# Designing a minibinder against an Acinetobacter outer membrane lipoprotein-sorting protein

Target sequence (possibly one domain of the protein): MRLVISSVLLCLGMTSLHAAPLLSASIMRETQTIGNDGVTRTSVFQERMYRNTQNIWIERVLPKHHQHGQEKGGHKHLDLAEAAQHYFIDHKKQPKLNLVLMEDKTVVHLQDADVDMLGLSNCWSCVYSLIDPKSLKAMTVKKKDANTTWYETQNKKNKMSIEWDNRNNIAKRVEVRSLDGLRYDILKANIQQVNIAEPWKTYSKFTTKDYSDFGD

Starting minibinder: MTIILDDDDPFLIKFLLLLFAELLKATPPTPPNEVLFIVETKKYRYEFYEDKKGNPMMRKIPLKEKKQ

In silico complex, binder last:
Amino acid sequence: MRLVISSVLLCLGMTSLHAAPLLSASIMRETQTIGNDGVTRTSVFQERMYRNTQNIWIERVLPKHHQHGQEKGGHKHLDLAEAAQHYFIDHKKQPKLNLVLMEDKTVVHLQDADVDMLGLSNCWSCVYSLIDPKSLKAMTVKKKDANTTWYETQNKKNKMSIEWDNRNNIAKRVEVRSLDGLRYDILKANIQQVNIAEPWKTYSKFTTKDYSDFGD
Amino acid sequence: MTIILDDDDPFLIKFLLLLFAELLKATPPTPPNEVLFIVETKKYRYEFYEDKKGNPMMRKIPLKEKKQ
């Protein structure tokens, strides 16, 4: 009878693990410029980020028009605005980036040179935290509470303000304003913890391509 | 379509831009840079369109002052 009890305890011990929650960020980027013609132009751009310590998933919130169109003529081009970005830490502890084309069920592997050529970020911490955390060291702390630290800095051309989430190590707001008043860039992030399936696990069965396969 | 407003409430204009961004998510694509609707106030004309990457855009154009 005691051997049966020991077997039950072993089974219970094997069921104790659950996936850790992910951090979710709803990101809005707003850019405004005032041209020489006196016309003010404002653009908004929306993304969603999911991350844990080893994976960052970024997808753009786009109109659904690509789901309704026919194939464009001849040659299909990689469109960065439509690809999800999966930043991950590989088995050698090196940051890597895959582009995931969800509608095409295709994943594109990038080498470091490809990332540079495409103008994408090679900076893990810049993507993870929405600003390079090293930049905070050169900034003035204007205000601080348990949850948030407000940073500011100014050079000859621009003023930058950052609201930093102390708990999650991520910017909640990044604001850059030119001193001449002609341009601003604002990033806002709504941060929350979520319990969802890890989005980077959805493409394990996708067709794999190297970026060099598109080098015609 | 043109909407006329009596004054330039920047919070209302910002709300309209954000509403436009939400509507673009649910609608078929439009030709790039083609103005989709206009809001006019006494001082400004606000034109709403999408760029060639699908980003919602607004341009604020000063109106020439006219004698009353």

All structures and binding outcomes described here were computed, and none was measured.

## Binder position 54 and the first helix

The first mutant carried G54Y in the binder's fourth strand, and predicted binding was greatly improved. The starting design had no reliable placement on the target. Now Y54 lay against target L62, H66 and E82 and hydrogen bonded to E82. Tyrosine offers both a broad ring and a hydroxyl, which probably supplied an anchor that glycine could not. This mutant became the template, the design on which further mutations were made.

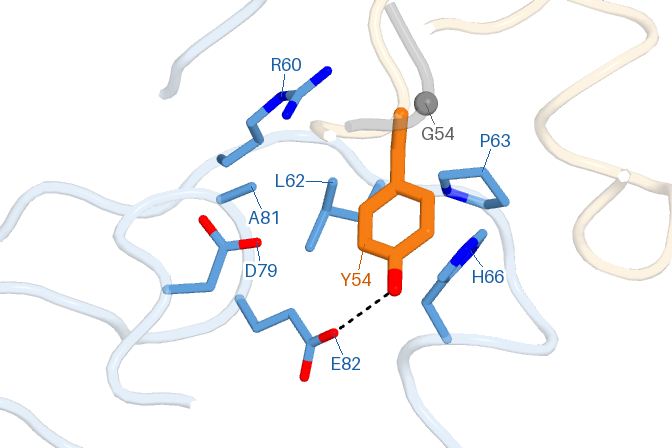
G54Y is shown near target L62, H66 and E82, with the old residue gray, the new side chain orange and target residues blue. Only one of the repeated predictions is pictured each time, with dashes for its possible hydrogen bonds; a bond that most other predictions lack is treated as absent in the text.

L18R, in the binder's first helix, was computed to be unfavorable. Leucine had rested on target M28, whereas arginine brought a positive charge close to target K188, probably replacing a nonpolar contact with repulsion. Binder Y54 also lost its hold on target E82.

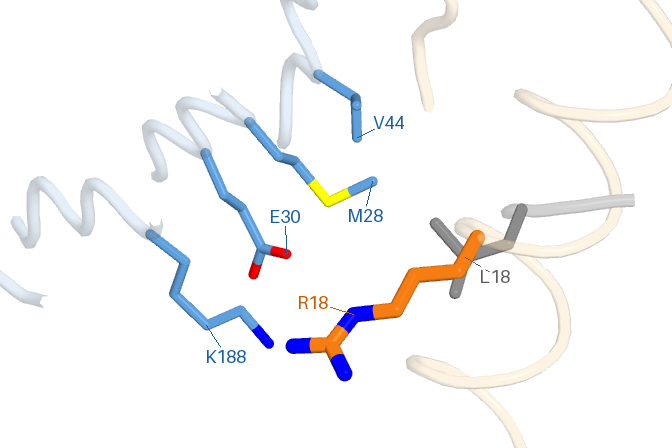
L18R is shown with target M28, E30, V44 and K188.

K25W, I38T and Y54G together came out far behind in the prediction. Binder K25 had hydrogen bonded to target Q46 and, through its backbone, to K64; tryptophan kept only the packing on target V61. Binder position 38 made no lasting contact either way, and G54 only grazed target P63 and H66. Removing the tyrosine was a likely cause, though it was not isolated.

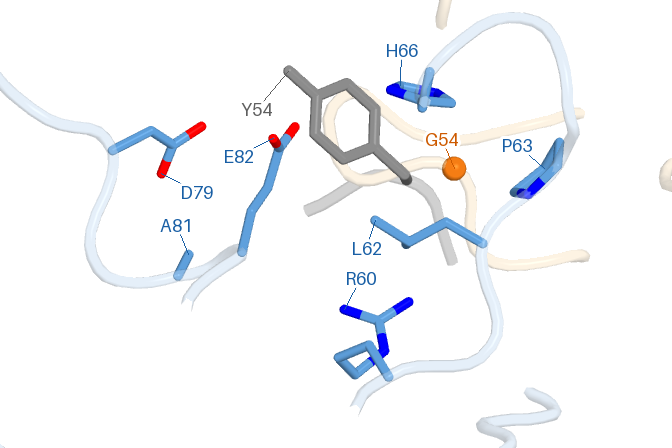
Y54G is shown with target L62, P63, H66 and E82.

With E22L, K25W and Y54G, the modelled interface deteriorated severely, leaving no dependable binding position. Binder E22 had only brushed target Q46, while K25 and Y54 had both made hydrogen bonds. The three effects could not be separated, but the result echoed the glycine-bearing starting design.

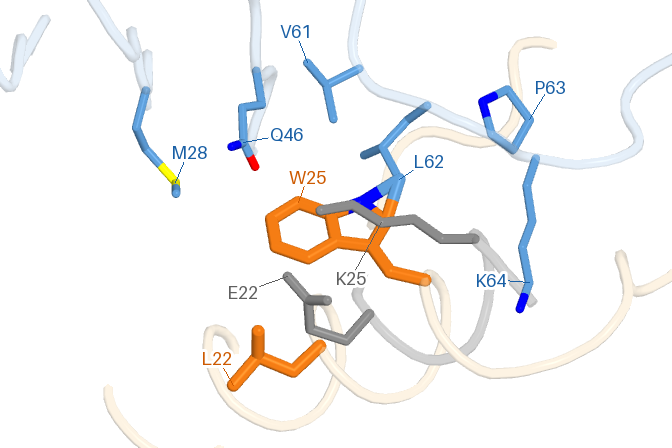
K25W and E22L are shown with target M28, Q46, V61 and K64.

Y54F reduced predicted binding. Phenylalanine still packed on target L62 and H66, and its backbone bonded to target R60, but the contacts with E82 were gone. Since the two side chains differ only by a hydroxyl, that group appeared to matter in its own right.

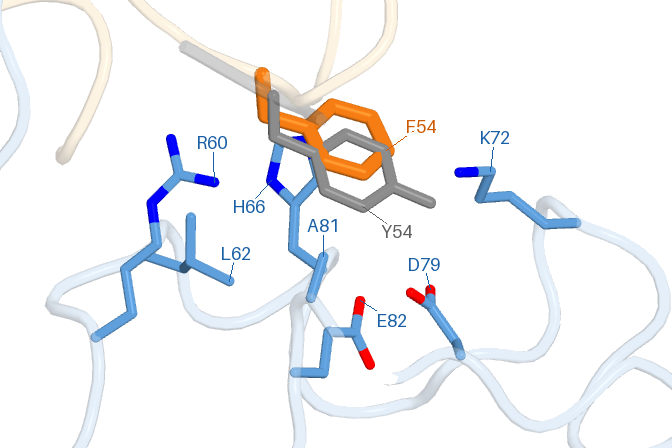
Y54F is shown with target R60, L62, H66 and E82.

## The approach to the fourth strand and the helix face

The pair K52R and N55E was predicted to destabilize the complex. Binder loop position 52 stayed clear of the target. On the strand, E55 kept the packing on target F45 but hydrogen bonded to S43 instead of R60, and neighboring Y54 lost its bond to target E82. That rearrangement may have been the cost, although neither mutation was tested alone.

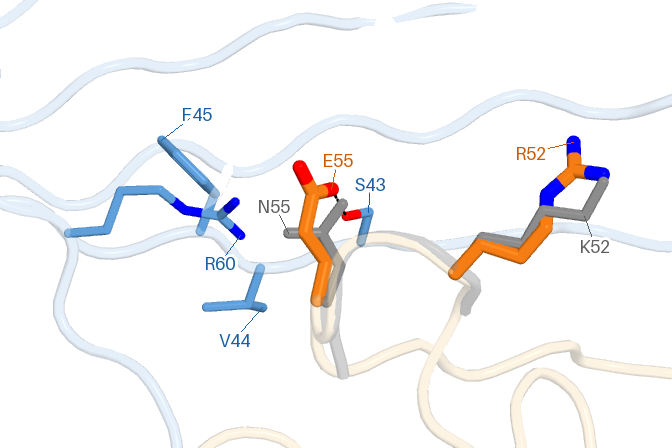
N55E and K52R are shown with target S43, F45 and R60.

P56A came out ahead in the prediction and became the template. Alanine gave up proline's packing on target V44 but kept the backbone hydrogen bond to it. Elsewhere, binder E22 gained a hydrogen bond to target Q46, K25 packed on Q46, and Y54 reached target A81. Proline restricts the backbone and suits strands poorly, so its removal may have let the binder settle more closely.

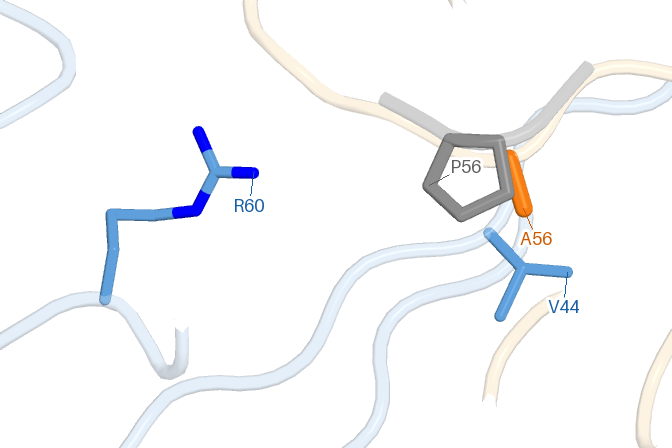
P56A is shown with target V44 and R60.

P10E, early in the binder's helix, was computed to be strongly unfavorable, and the binder could no longer be placed reliably. P10 had made no persistent contact with the target, so the contacts did not explain this. Proline often helps start a helix, and its role may have been structural.

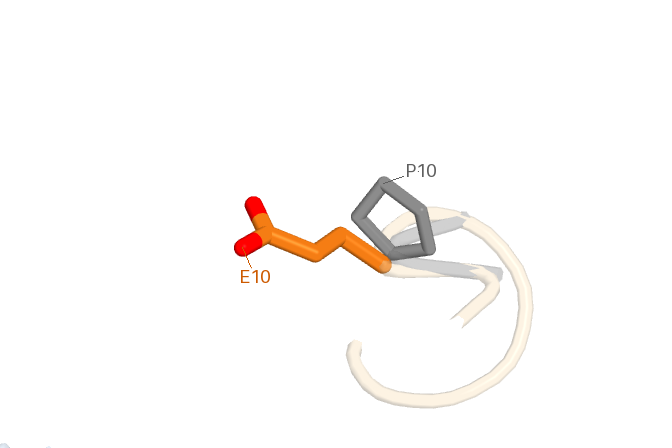
P10E is laid onto the template's pose, with no target residue close enough to draw.

When F11P, L18M and K53N were combined, the modelled interface improved, and all three were carried forward. Binder position 11 remained off the interface, and N53 kept the backbone bond that lysine had made to target R60. M18 touched target V44 as well as M28, as might suit a flexible nonpolar side chain, and binder Y54 gained a backbone bond to R60. No single mutation could be credited.

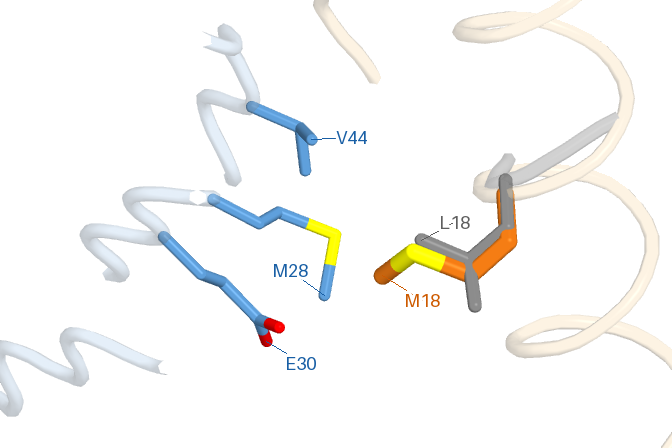
L18M is shown with target M28, E30 and V44.

## Contacts along the target's strands and at E82

L17Y, Y54L and I61Y sharply reduced predicted binding. Binder Y17 still packed on target T42 and V44 and added bonds to their backbone, while Y61 lay on target V39 as isoleucine had. However, L54 lost the tyrosine's hydrogen bonds to target D79 and E82 and its packing on A81 and E82. Binder M18 and A21 also left target V44, and P62 left target G38. The damage may therefore have had several sources.

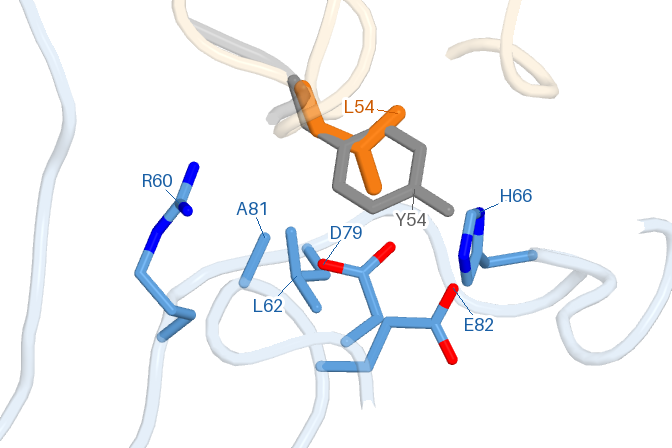
Y54L is shown with target L62, D79, A81 and E82.

L24I with Y54V came out behind in the prediction. Either residue at binder position 24 only skimmed target P63. V54 retained target L62 and the backbone bond to R60 but reached none of D79, A81 or E82, making the short, nonpolar valine the likelier cause.

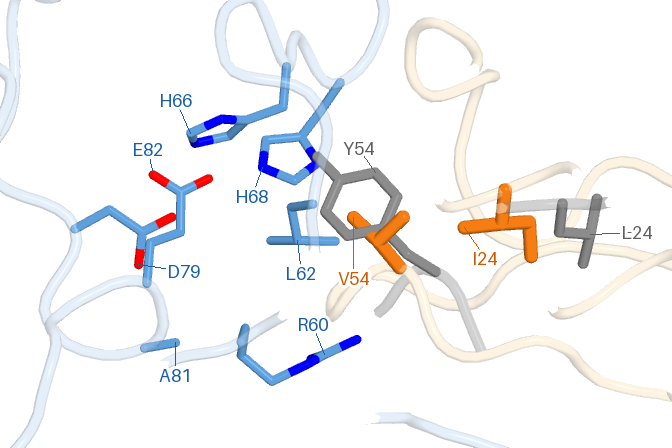
Y54V and L24I are shown with target R60, L62, A81 and E82.

R59Q, further along the binder's fourth strand, left predicted binding essentially unchanged. Glutamine kept the packing on target V39 and added a hydrogen bond to R41, while binder A21 lost contact with target V44. A positive charge seemed unnecessary here, and the template retained R59.

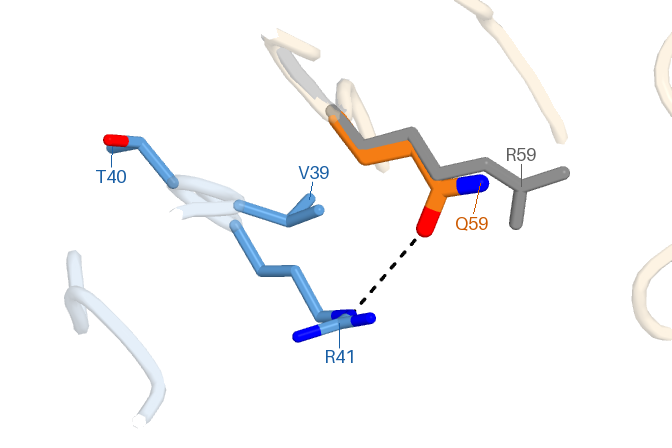
R59Q is shown with target V39, T40 and R41.

Pairing L17R with R59Q was computed to be unfavorable. Q59 behaved as before, which pointed to L17R. Arginine formed a salt bridge with target E30, but binder K14 lost its own, and binder positions 17, 18 and 21 all came off target V44. The mutant apparently sacrificed nonpolar packing merely to exchange one salt bridge for another.

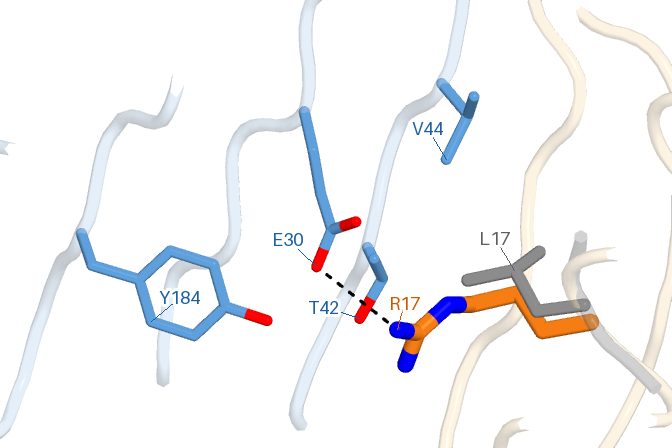
L17R is shown with target E30, T42 and V44.

E22Y and Y54M were together predicted to destabilize the complex greatly. Binder Y22 lost the glutamate's hydrogen bond to target Q46 and hardly met that residue. M54 packed on target L62 and E82 but could not replace the hydroxyl's bonds to D79 and E82. Either loss could have contributed.

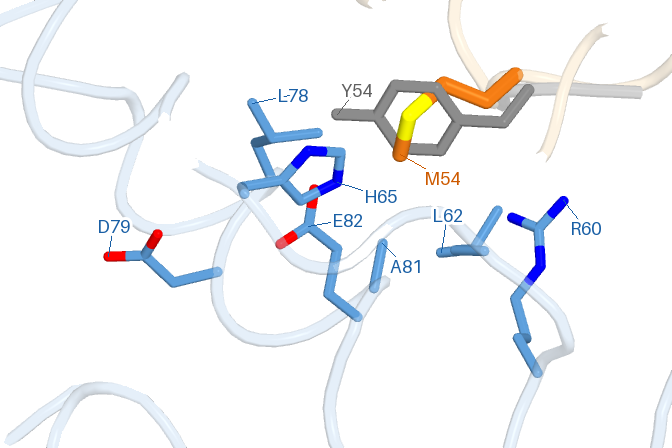
Y54M is shown with target L62, D79, A81 and E82.

With Y54N alone, the modelled interface deteriorated markedly. Only the backbone bond to target R60 survived at this position. Asparagine is polar, but it was probably too short to reach the target's acidic groups and too small to cover L62. Taken with Y54F, this suggested that the site needed both ring and hydroxyl.

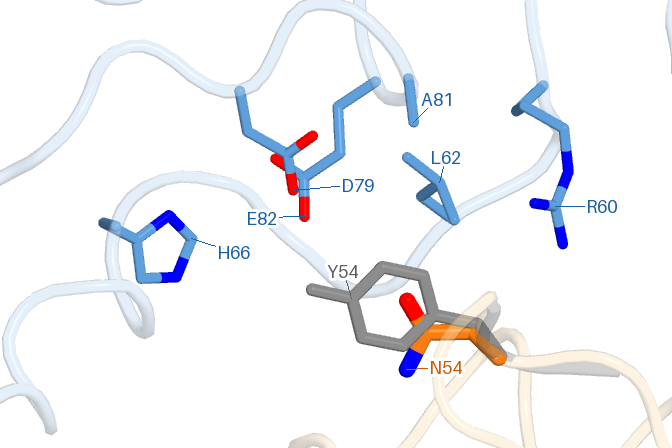
Y54N is shown with target R60, L62, D79 and E82.

## The helix end and the binder's strands

K25W with T27G improved predicted binding, and this mutant became the template. Binder W25 spread over target M28, V44, F45, Q46 and V61, a largely nonpolar patch suited to an indole ring. In the following loop, G27 formed a backbone bond with target K64, where threonine had only grazed P63. Binder P29 and Y54 also gained packing on target P63.

In exchange, the hydrogen bonds from binder positions 22 and 25 to target Q46 disappeared, as did the packing of binder M18 on target M28 and A21 on V44. Both earlier K25W mutants had lacked Y54, so they had not tested tryptophan fairly. Glycine's flexibility may have helped it fit, but their shares of the gain remained unresolved.

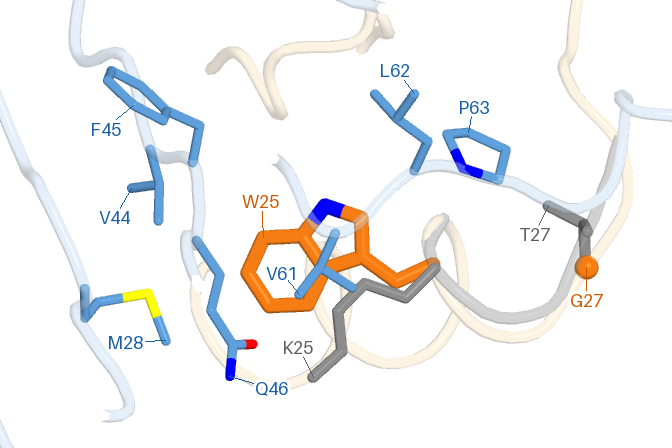
K25W and T27G are shown with target M28, V44, F45, Q46 and V61.

E50T, in the binder's third strand, came out behind in the prediction. Glutamate had made only a marginal contact with target P63, and threonine made none that lasted. Binder Y54 lost its hydrogen bond to target E82, suggesting an indirect effect on the anchor.

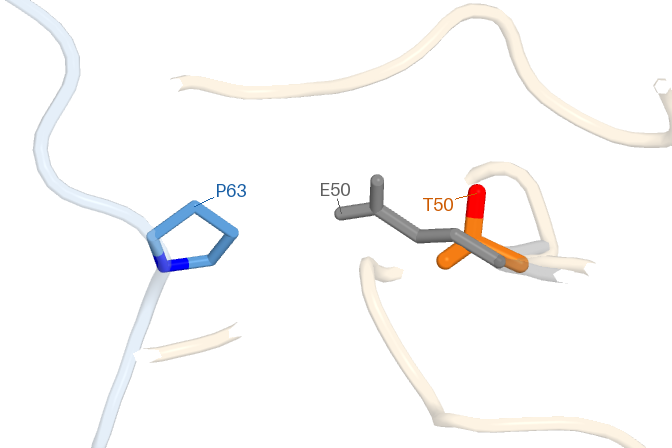
E50T is shown with target P63.

R59K was computed to be highly unfavorable. Lysine still packed on target V39, but the binder shifted. Its L17 moved from target T42 and V44 to T40, its N55 gained contacts with target R41 and S43, and its K14 lost the salt bridge to target E30. Since glutamine had been tolerated, the local contacts did not explain why this conservative mutation caused such a shift.

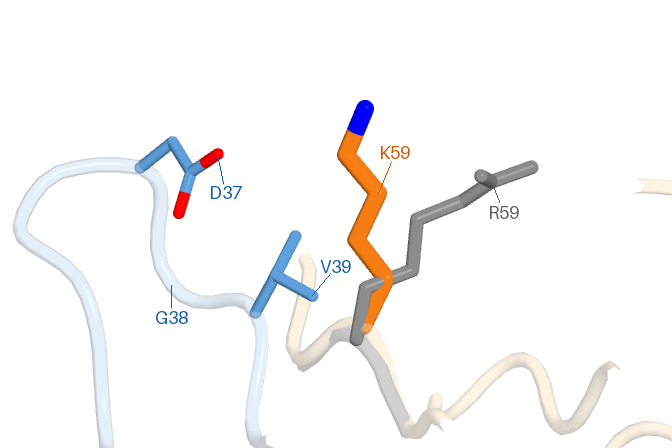
R59K is shown with target D37, G38 and V39, with the old binder laid onto the new pose.

## What the target asks of a binder

The best design carried F11P, L18M, K25W, T27G, K53N, G54Y and P56A, and came out far ahead of the start in the prediction, with a confidently modelled interface.

Its sequence was: MTIILDDDDPPLIKFLLMLFAELLWAGPPTPPNEVLFIVETKKYRYEFYEDKNYNAMMRKIPLKEKKQ

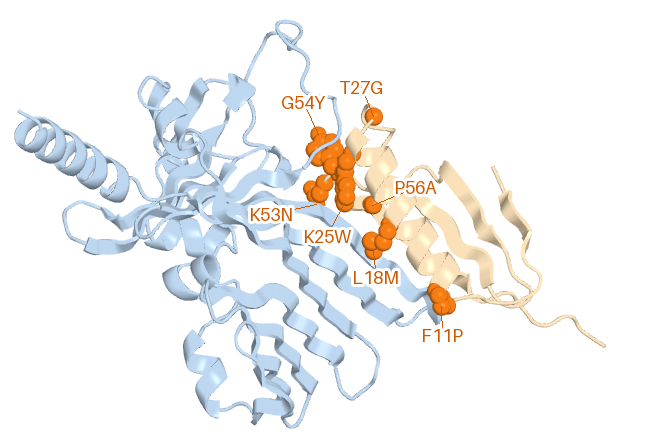
The whole complex is shown with the target pale blue, the binder pale orange and side chains that differ from the start as orange spheres.

The predictions favored tyrosine at binder position 54 above all, packed among target L62, P63, A81 and E82 and hydrogen bonded to E82. Beside it, binder N55 bonded to target R60, and the backbones of binder A56, M58 and K60 paired with target V44, T42 and T40. Alanine was preferred to proline at 56, and arginine or glutamine to lysine at 59.

On the binder's helix, the predictions favored nonpolar side chains at 17 and 18 over target V44, with K14 free to pair with target E30. They also favored W25 on the patch around target V61, together with G27 against the backbone of target K64. They disfavored arginine at binder position 17 or 18, every tested replacement of Y54, and even mutations such as P10E and E50T, at positions that made little or no contact with the target.